Designing a nanobody against a Mementomorivirus head-to-tail stopper

The target is the head-to-tail stopper protein of Mementomorivirus, or possibly one domain of it. Its site combines several strands with neighbouring loops and presents charged, polar and hydrophobic side chains.

Target sequence: MSAWSGTIAVEGRPTDDGRMLMPGRITWPDLPMPLREPDHGEEIGTVQTITREGDLLRATGTWNEAPEEIGLAINILGGESQFATDGAVMVVTGGRIAGVYTSENPAWPEARMDPTEPTT

The binder is a 117-residue nanobody, which meets this site with its three CDR loops and some framework residues.

Starting sequence: QVQLQESGGGLVQAGGSLRLSCAASGSIFSELLMGWYRQAPGKQRELVAVIDSGESNYADSVKGRFTISRDNAKNTVYLQMDSLRPEDTAVYYCNAVYIYEFRPGYWGQGTQVTVSS

Predicted complex (target, then binder):
């Protein structure tokens, strides 16, 4: 069992595909929750903490086996959204994190596991 | 698993019109945020137009000239491009994303639009 930390989302900055999380609006469930492989894949670890650090949603947890991908992604349940008043950005104005996943291409370049010292 | 295929690009004189199409497969089309982006040589890719289930929005540079629309029965999004200008010359990419999934959206291969003066 190895610890991980990383960024799971970036608030206030659009993705390359024109979506943005409104700062301070996304919530998450009681932790821990599963860390999974993409597309509703196998549970490979846990998410144990989530905190807001500036624009970043930061997380910690554990994993059982080193993932193939170090990118991280979230999905949101009960989401609310609207187009921005300027530009063609879709702003997510509310919702709750329902999952955290590894991803080969994260929506933000920061959304990834931190580099770690080798474990055991 | 969303696959996107653009068509309708080509060479057109300034002031002319083109209609781009993007057929989507492998998804629940009505849940997708669909968009058109463009990239001219040496420039960053830029958003042109976006459409969800009921609303659309446009970059300022194309408002009044371009119209995005969707046909959910055909799983297709369109970009009607009128009053074309040489600065509209670019590769146009179709994009699809589930709004609440924060992994990368899906991109087509692109279709070239060239507007000659």
């Amino acid at each position: 069992m190895s610890a991980w930390s990383g960024t799971i989302a970036v608030e206030g900055r659009p993705t390359d595909d024109g979506r943005m999380l409104m700062p301070g609006r996304i919530t998450w469930p009681d932790l821990p929750m599963p860390l999974r492989e993409p597309d509703h894949g196998e549970e490979i670890g846990t998410v144990q903490t989530i905190t807001r650090e500036g624009d970043l949603l930061r997380a910690t947890g554990t994993w059982n086996e080193a993932p193939e991908e170090i990118g991280l992604a979230i999905n949101i349940l009960g989401g609310e959204s609207q187009f921005a008043t300027d530009g063609a950005v879709m702003v997510v104005t509310g919702g709750r994190i329902a999952g955290v996943y590894t991803s080969e291409n994260p929506a933000w370049p920061e959304a990834r596991m931190d580099p770690t010292e080798p474990t055991t | 698993q969303v696959q996107l295929q653009e068509s309708g690009g080509g060479l057109v004189q300034a002031g002319g019109s083109l209609r781009l199409s993007c057929a989507a497969s492998g998804s629940i089309f009505s849940e997708l945020l669909m968009g058109w982006y463009r990239q001219a040589p040496g420039k960053q890719r830029e958003l042109v137009a976006v459409i969800d289930s009921g609303e659309s929005n446009y970059a300022d540079s194309v408002k009044g000239r371009f119209t995005i629309s969707r046909d959910n029965a055909k799983n297709t999004v369109y970009l009607q491009m009128d009053s074309l200008r040489p600065e509209d010359t670019a590769v146009y990419y179709c994009n699809a994303v589930y709004i609440y999934e924060f992994r990368p959206g899906y991109w087509g291969q692109g279709t070239q639009v060239t507007v000659s003066s």

Residues are numbered sequentially along each chain, without an antibody numbering scheme. None of these nanobodies has been made or assayed, so every structure and binding effect is a computed prediction. Each trial mutates the running best, initially the starting design, and is compared with it.

Trial 1. E101S and F102Q, both in CDR3, are predicted to diminish binding greatly. No reliable complex emerges, so only the original contacts can guide us. Binder Glu101 hydrogen-bonds to target Arg19 through its backbone, while binder Phe102 lies among target Arg19, Leu21, Ile74, Ile76 and Trp108. Polar glutamine plausibly suits that largely hydrophobic pocket poorly, although the mutations cannot be separated here.

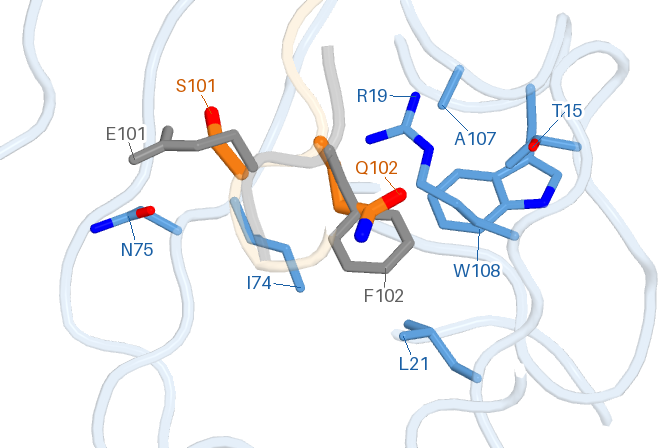
E101S and F102Q near target Arg19, Leu21, Ile74 and Trp108, with old side chains in gray, new ones in orange and target residues in blue. Only one of the repeated predictions is pictured each time, with dashes for its possible hydrogen bonds; the text counts only contacts that most of the models share.

Trial 2. Y98D and I99F in CDR3 bring a large predicted loss. Both original residues offer backbone hydrogen bonds to target Arg19, and binder Ile99 also touches target Met90. The mutant's placement is too uncertain to read. The new charge at 98 or the bulkier ring at 99 might disturb this stretch of loop.

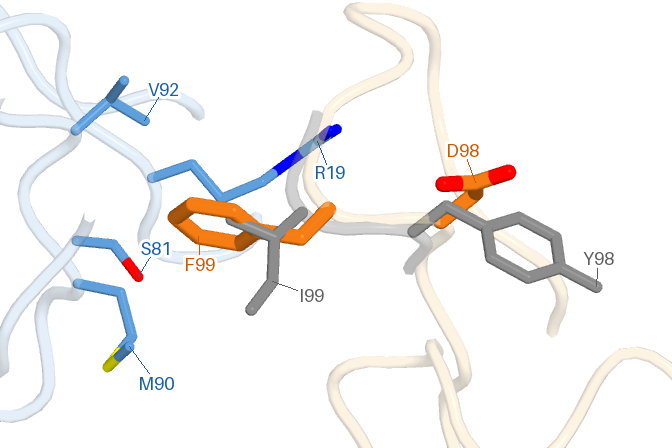
Y98D and I99F with target Arg19, Ser81, Met90 and Val92.

Trial 3. F102L alone leaves predicted binding about the same, and is not kept. Leucine gives up contact with target Arg19 but still reaches Leu21, Ile74, Ile76 and Trp108, and retains the backbone hydrogen bond with Ile74. This pocket appears to accept a hydrophobic side chain with or without a ring.

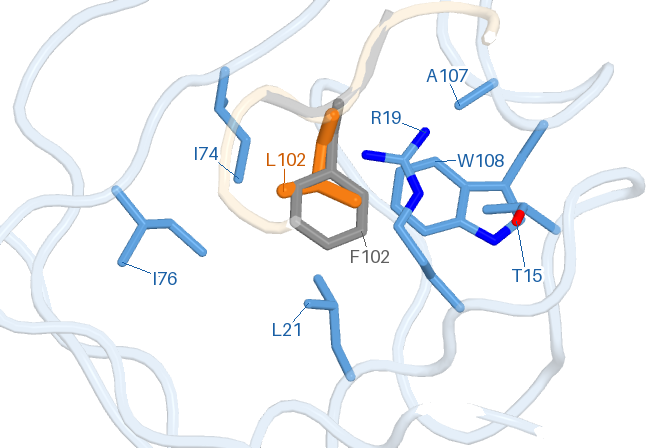
F102L among target Arg19, Leu21, Ile74, Ile76 and Trp108.

Trial 4. V97N and Y100Q in CDR3 are expected to reduce affinity. Asparagine stays beside target Asp17 and Arg19, as valine does, and adds hydrogen bonds to both. Glutamine holds on to target Ile76 and Gly79 but loses tyrosine's contacts with Glu80, Ser81 and Val92, and the binder's Ile99 backbone bond to Arg19 also goes. The added polar bonds may not repay these losses.

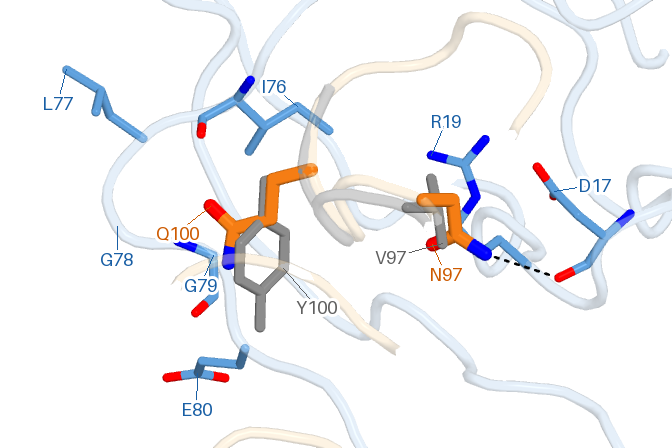
V97N and Y100Q near target Asp17, Arg19, Ile76, Gly79 and Glu80.

Trial 5. L33H in CDR1 and G105Y in CDR3 are predicted to impair binding severely. Binder Leu33 rests against target Phe83 and Met90, and binder Gly105 hydrogen-bonds through its backbone to target Asp17. With no dependable model of the mutant complex, either could be responsible: histidine brings polarity to a greasy patch, and tyrosine needs room that glycine does not.

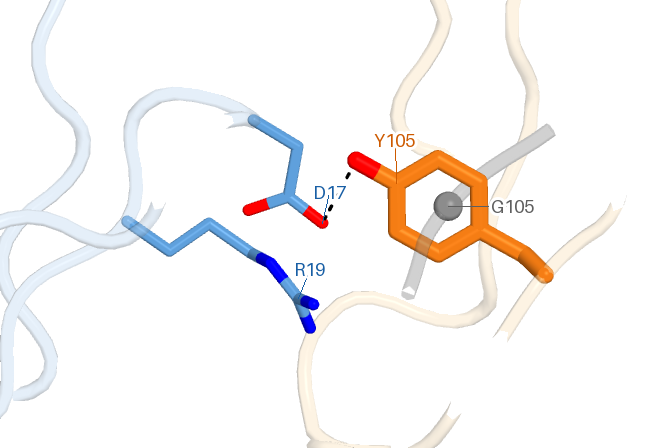
G105Y beside target Asp17 and Arg19.

Trial 6. L33M with F102L is predicted to boost binding, and the pair enters the running best. Methionine at 33 keeps target Met90 and exchanges contact with Phe83 for Arg19, while leucine occupies the pocket as in trial 3. Since F102L alone is neutral, the benefit probably comes from the flexible, nonpolar methionine, by itself or in combination.

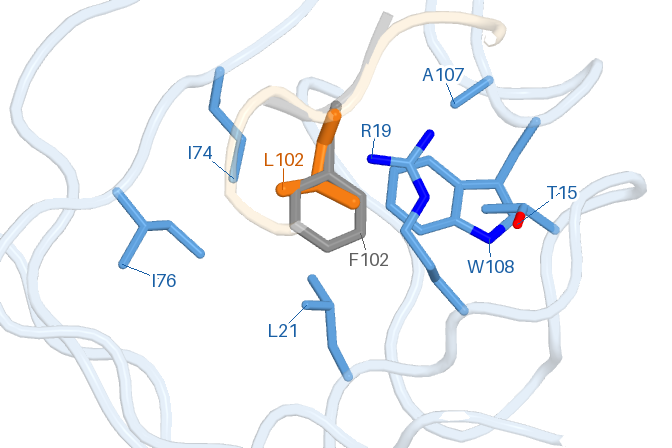
F102L with target Arg19, Leu21, Ile74, Ile76 and Trp108.

Trial 7. With I99P, the result is a predicted loss. Proline preserves both the backbone hydrogen bond to target Arg19 and the contact with Met90, so local contacts do not explain it. In CDR2, binder Asp52 loses target Met90 and binder Asn57 loses target Ala88, suggesting that the rigid ring shifts how the nanobody sits.

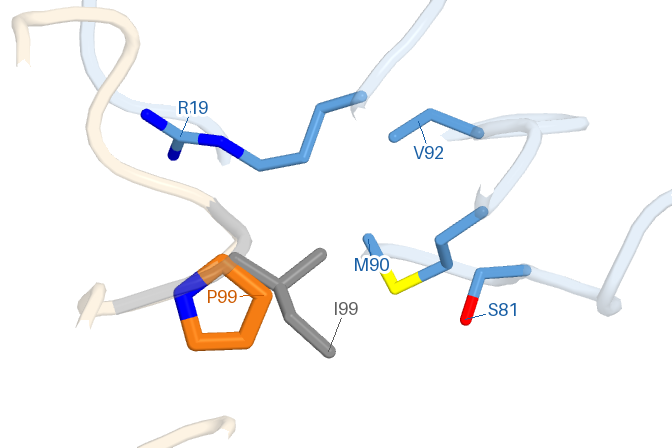
I99P near target Arg19, Ser81, Met90 and Val92.

Trial 8. Y100F makes little difference to predicted binding and is set aside. Removing the hydroxyl costs hydrogen bonds to target Gly79 and Ser81, yet the ring still lies along Ile76, Gly79, Glu80, Ser81 and Val92. The ring therefore seems to matter more than its polar tip.

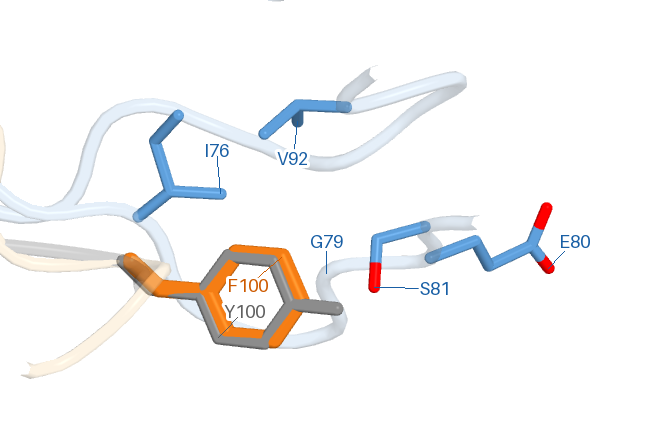
Y100F against target Ile76, Gly79, Glu80, Ser81 and Val92.

Trial 9. D52Y in CDR2 and P104A in CDR3 are expected to enhance affinity greatly, and both are carried forward. Tyrosine touches target Met90, as aspartate does, but offers that hydrophobic residue a ring in place of a charge. Alanine gives up proline's contacts with target Pro106 and Ala107 and gains a backbone hydrogen bond with Asn105, plausibly because it has the amide hydrogen proline lacks. Neither mutation is isolated, so the credit is shared.

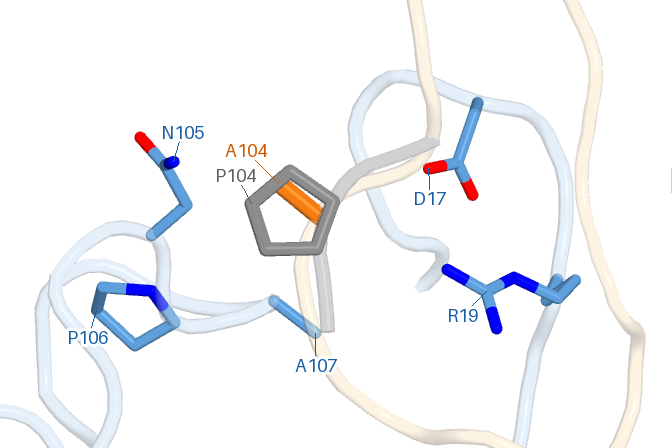
P104A beside target Asn105, Pro106 and Ala107.

Trial 10. Y100F, now on the updated running best, again leaves expected affinity essentially unchanged. The side-chain hydrogen bonds to target Gly79 and Ser81 disappear, while the ring contacts and the backbone bond with Ile76 persist. Tyrosine stays, though its hydroxyl looks dispensable in both backgrounds.

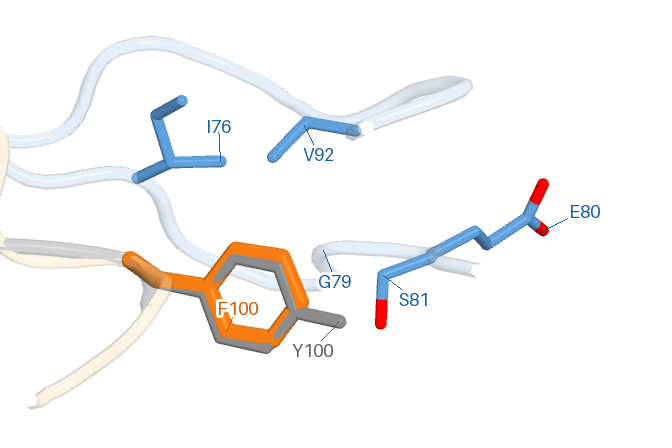
Y100F alongside target Ile76, Gly79, Glu80, Ser81 and Val92.

Trial 11. I99N and A104S together are predicted to diminish binding sharply. The complex cannot be modelled with confidence. Both mutations add polarity, replacing the isoleucine that touches target Met90 and the alanine beside target Asn105. Losing hydrophobic contact at 99 is a reasonable suspect, but the serine cannot be cleared.

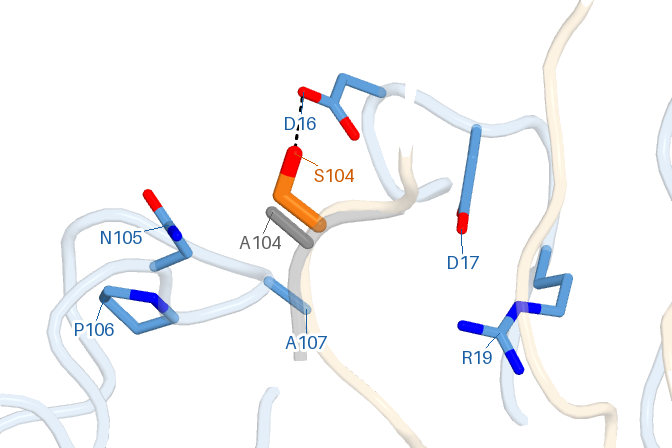
A104S near target Asp17, Arg19, Asn105 and Pro106.

Trial 12. For E55A in CDR2 with E101V in CDR3, predicted binding holds roughly steady, and neither is kept. Alanine still touches target Phe83. Valine loses glutamate's hydrogen bond to target Tyr101 but maintains the backbone bond to Arg19. Neither acidic side chain appears essential.

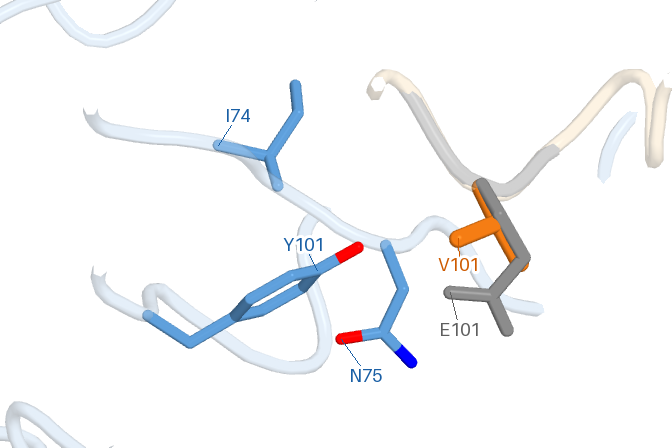
E101V with target Ile74, Asn75 and Tyr101.

Trial 13. N95F, at the base of CDR3, brings no clear predicted change and is not adopted. Asparagine only grazes target Asp17, whereas phenylalanine sits against it, and framework Arg45 of the binder gains a hydrogen bond to the backbone of target Asp16. A nonpolar ring may have little to gain beside an acidic residue.

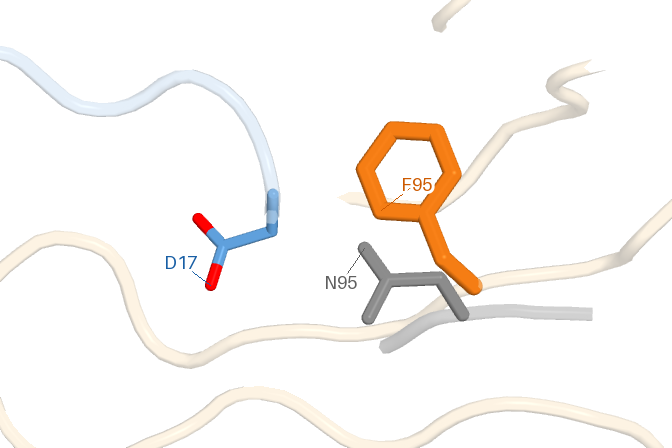
N95F next to target Asp17.

Trial 14. V97R and L102N produce a steep predicted loss. Arginine keeps valine's contacts with target Asp17 and Arg19 and adds a hydrogen bond to the Asp17 backbone. Asparagine gains a backbone bond with target Ala107 but loses leucine's contacts with Leu21 and Ile76, and binder Ile99 loses its bond to Arg19. An underfilled hydrophobic pocket would fit trial 1, though placing a positive charge near Arg19 could also hurt.

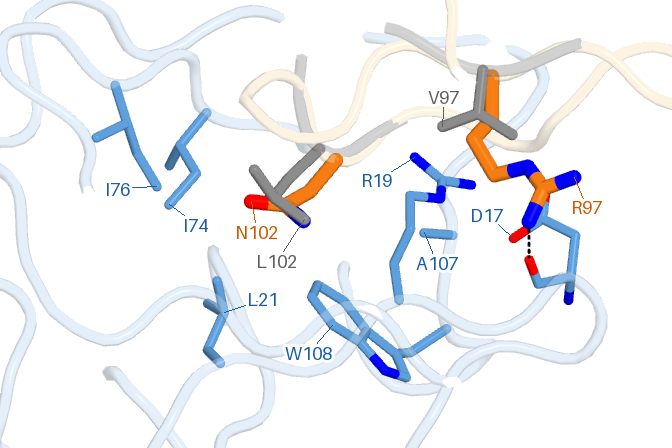
V97R and L102N among target Asp17, Arg19, Leu21, Ile74, Ile76 and Trp108.

Trial 15. I99V with Y100F is predicted to bind about as well as the running best, which stands. Valine retains isoleucine's contact with target Met90 and its backbone bond to Arg19, and phenylalanine again keeps the ring contacts without the hydroxyl's bonds. A slightly smaller branched side chain seems sufficient at 99.

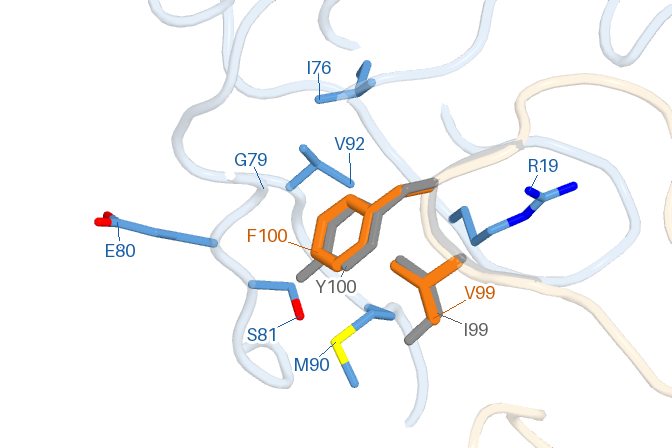
I99V and Y100F with target Arg19, Ile76, Ser81, Met90 and Val92.

Trial 16. E55A by itself has no appreciable effect on expected affinity, so glutamate remains. Alanine maintains contact with target Phe83, and binder Asn57 picks up a hydrogen bond to the backbone of target Gly87. As in trial 12, the carboxylate appears to contribute little.

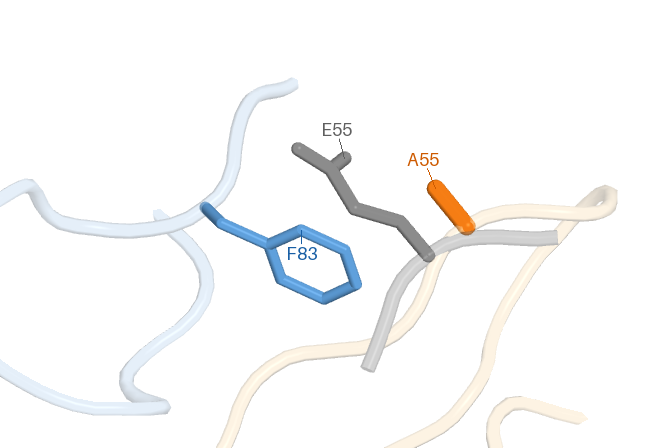
E55A beside target Phe83.

Trial 17. I99W is expected to reduce affinity drastically. Tryptophan abandons isoleucine's contacts with target Arg19 and Met90 and instead meets Ile76, Gly79, Glu80, Ser81 and Val92, the surface used by binder Tyr100. That tyrosine in turn loses Gly79 and Glu80. The large ring seems to compete with its neighbour, and excess bulk could also account for trial 2.

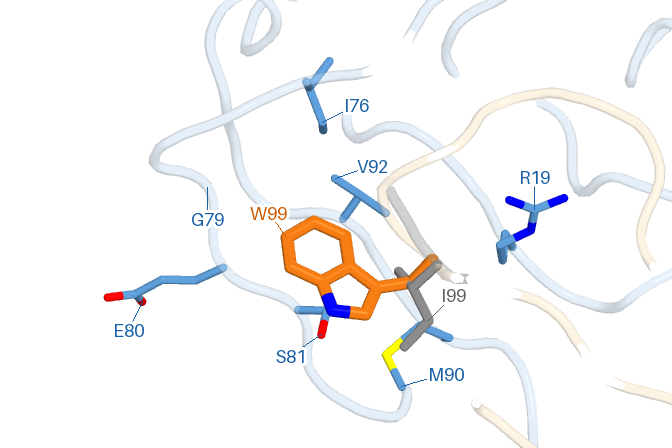
I99W near target Arg19, Ile76, Gly79, Glu80, Ser81, Met90 and Val92.

Trial 18. N57R in CDR2 is predicted to improve binding and joins the running best. Asparagine touches only target Phe83, whereas arginine also reaches Ala88 and hydrogen-bonds to the backbones of Ala84 and Gly87. Binder Met33 regains contact with Phe83 too. Arginine's length probably lets it lie along the hydrophobic surface while donating hydrogen bonds to the loop's carbonyls.

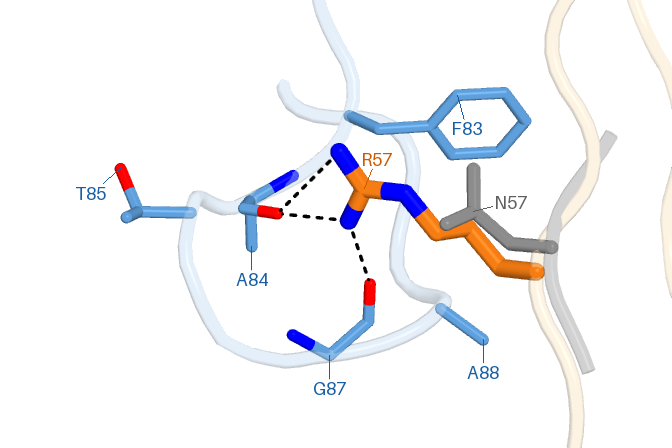
N57R with target Phe83, Ala84, Thr85, Gly87 and Ala88.

The best design overall carries L33M, D52Y, N57R, F102L and P104A. Its interface is modelled with confidence, and it shows a large predicted gain over the start.

Final sequence: QVQLQESGGGLVQAGGSLRLSCAASGSIFSELMMGWYRQAPGKQRELVAVIYSGESRYADSVKGRFTISRDNAKNTVYLQMDSLRPEDTAVYYCNAVYIYELRAGYWGQGTQVTVSS

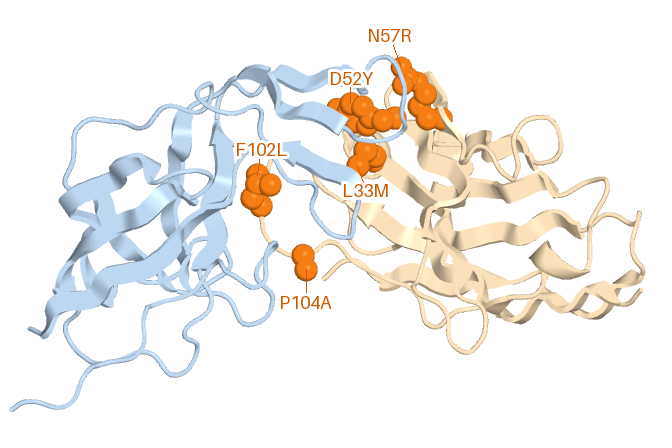
The whole final complex, with the target in pale blue, the binder in pale orange and the side chains that differ from the start as orange spheres.

The predictions favor a binder whose CDR3 combines backbone hydrogen bonds with well-sized hydrophobic side chains. Its backbone engages target Asp17, Arg19, Ile74, Ile76 and Asn105, and binder Arg103 forms a salt bridge with target Asp39, although that residue is never varied. Position 99 suits isoleucine or valine against target Met90. Position 100 suits an aromatic ring, with or without a hydroxyl, and 102 suits leucine or phenylalanine in the pocket of target Leu21, Ile74, Ile76 and Trp108.

Around target Phe83 and Met90, the favored binder residues are methionine at 33 and tyrosine at 52, the latter tried only together with alanine at 104. Arginine at 57 reaches the backbone of the adjoining loop. Positions 55, 95 and 101 tolerate the nonpolar replacements tried, without predicted benefit.

The clearest things to avoid are tryptophan and proline at 99. Paired mutations also argue, less directly, against phenylalanine at 99, polar amides at 99, 100 or 102, and replacing Val97 with a polar residue or Gly105 with a bulky one. On this target, extra hydrogen bonds are not predicted to make up for lost hydrophobic contact.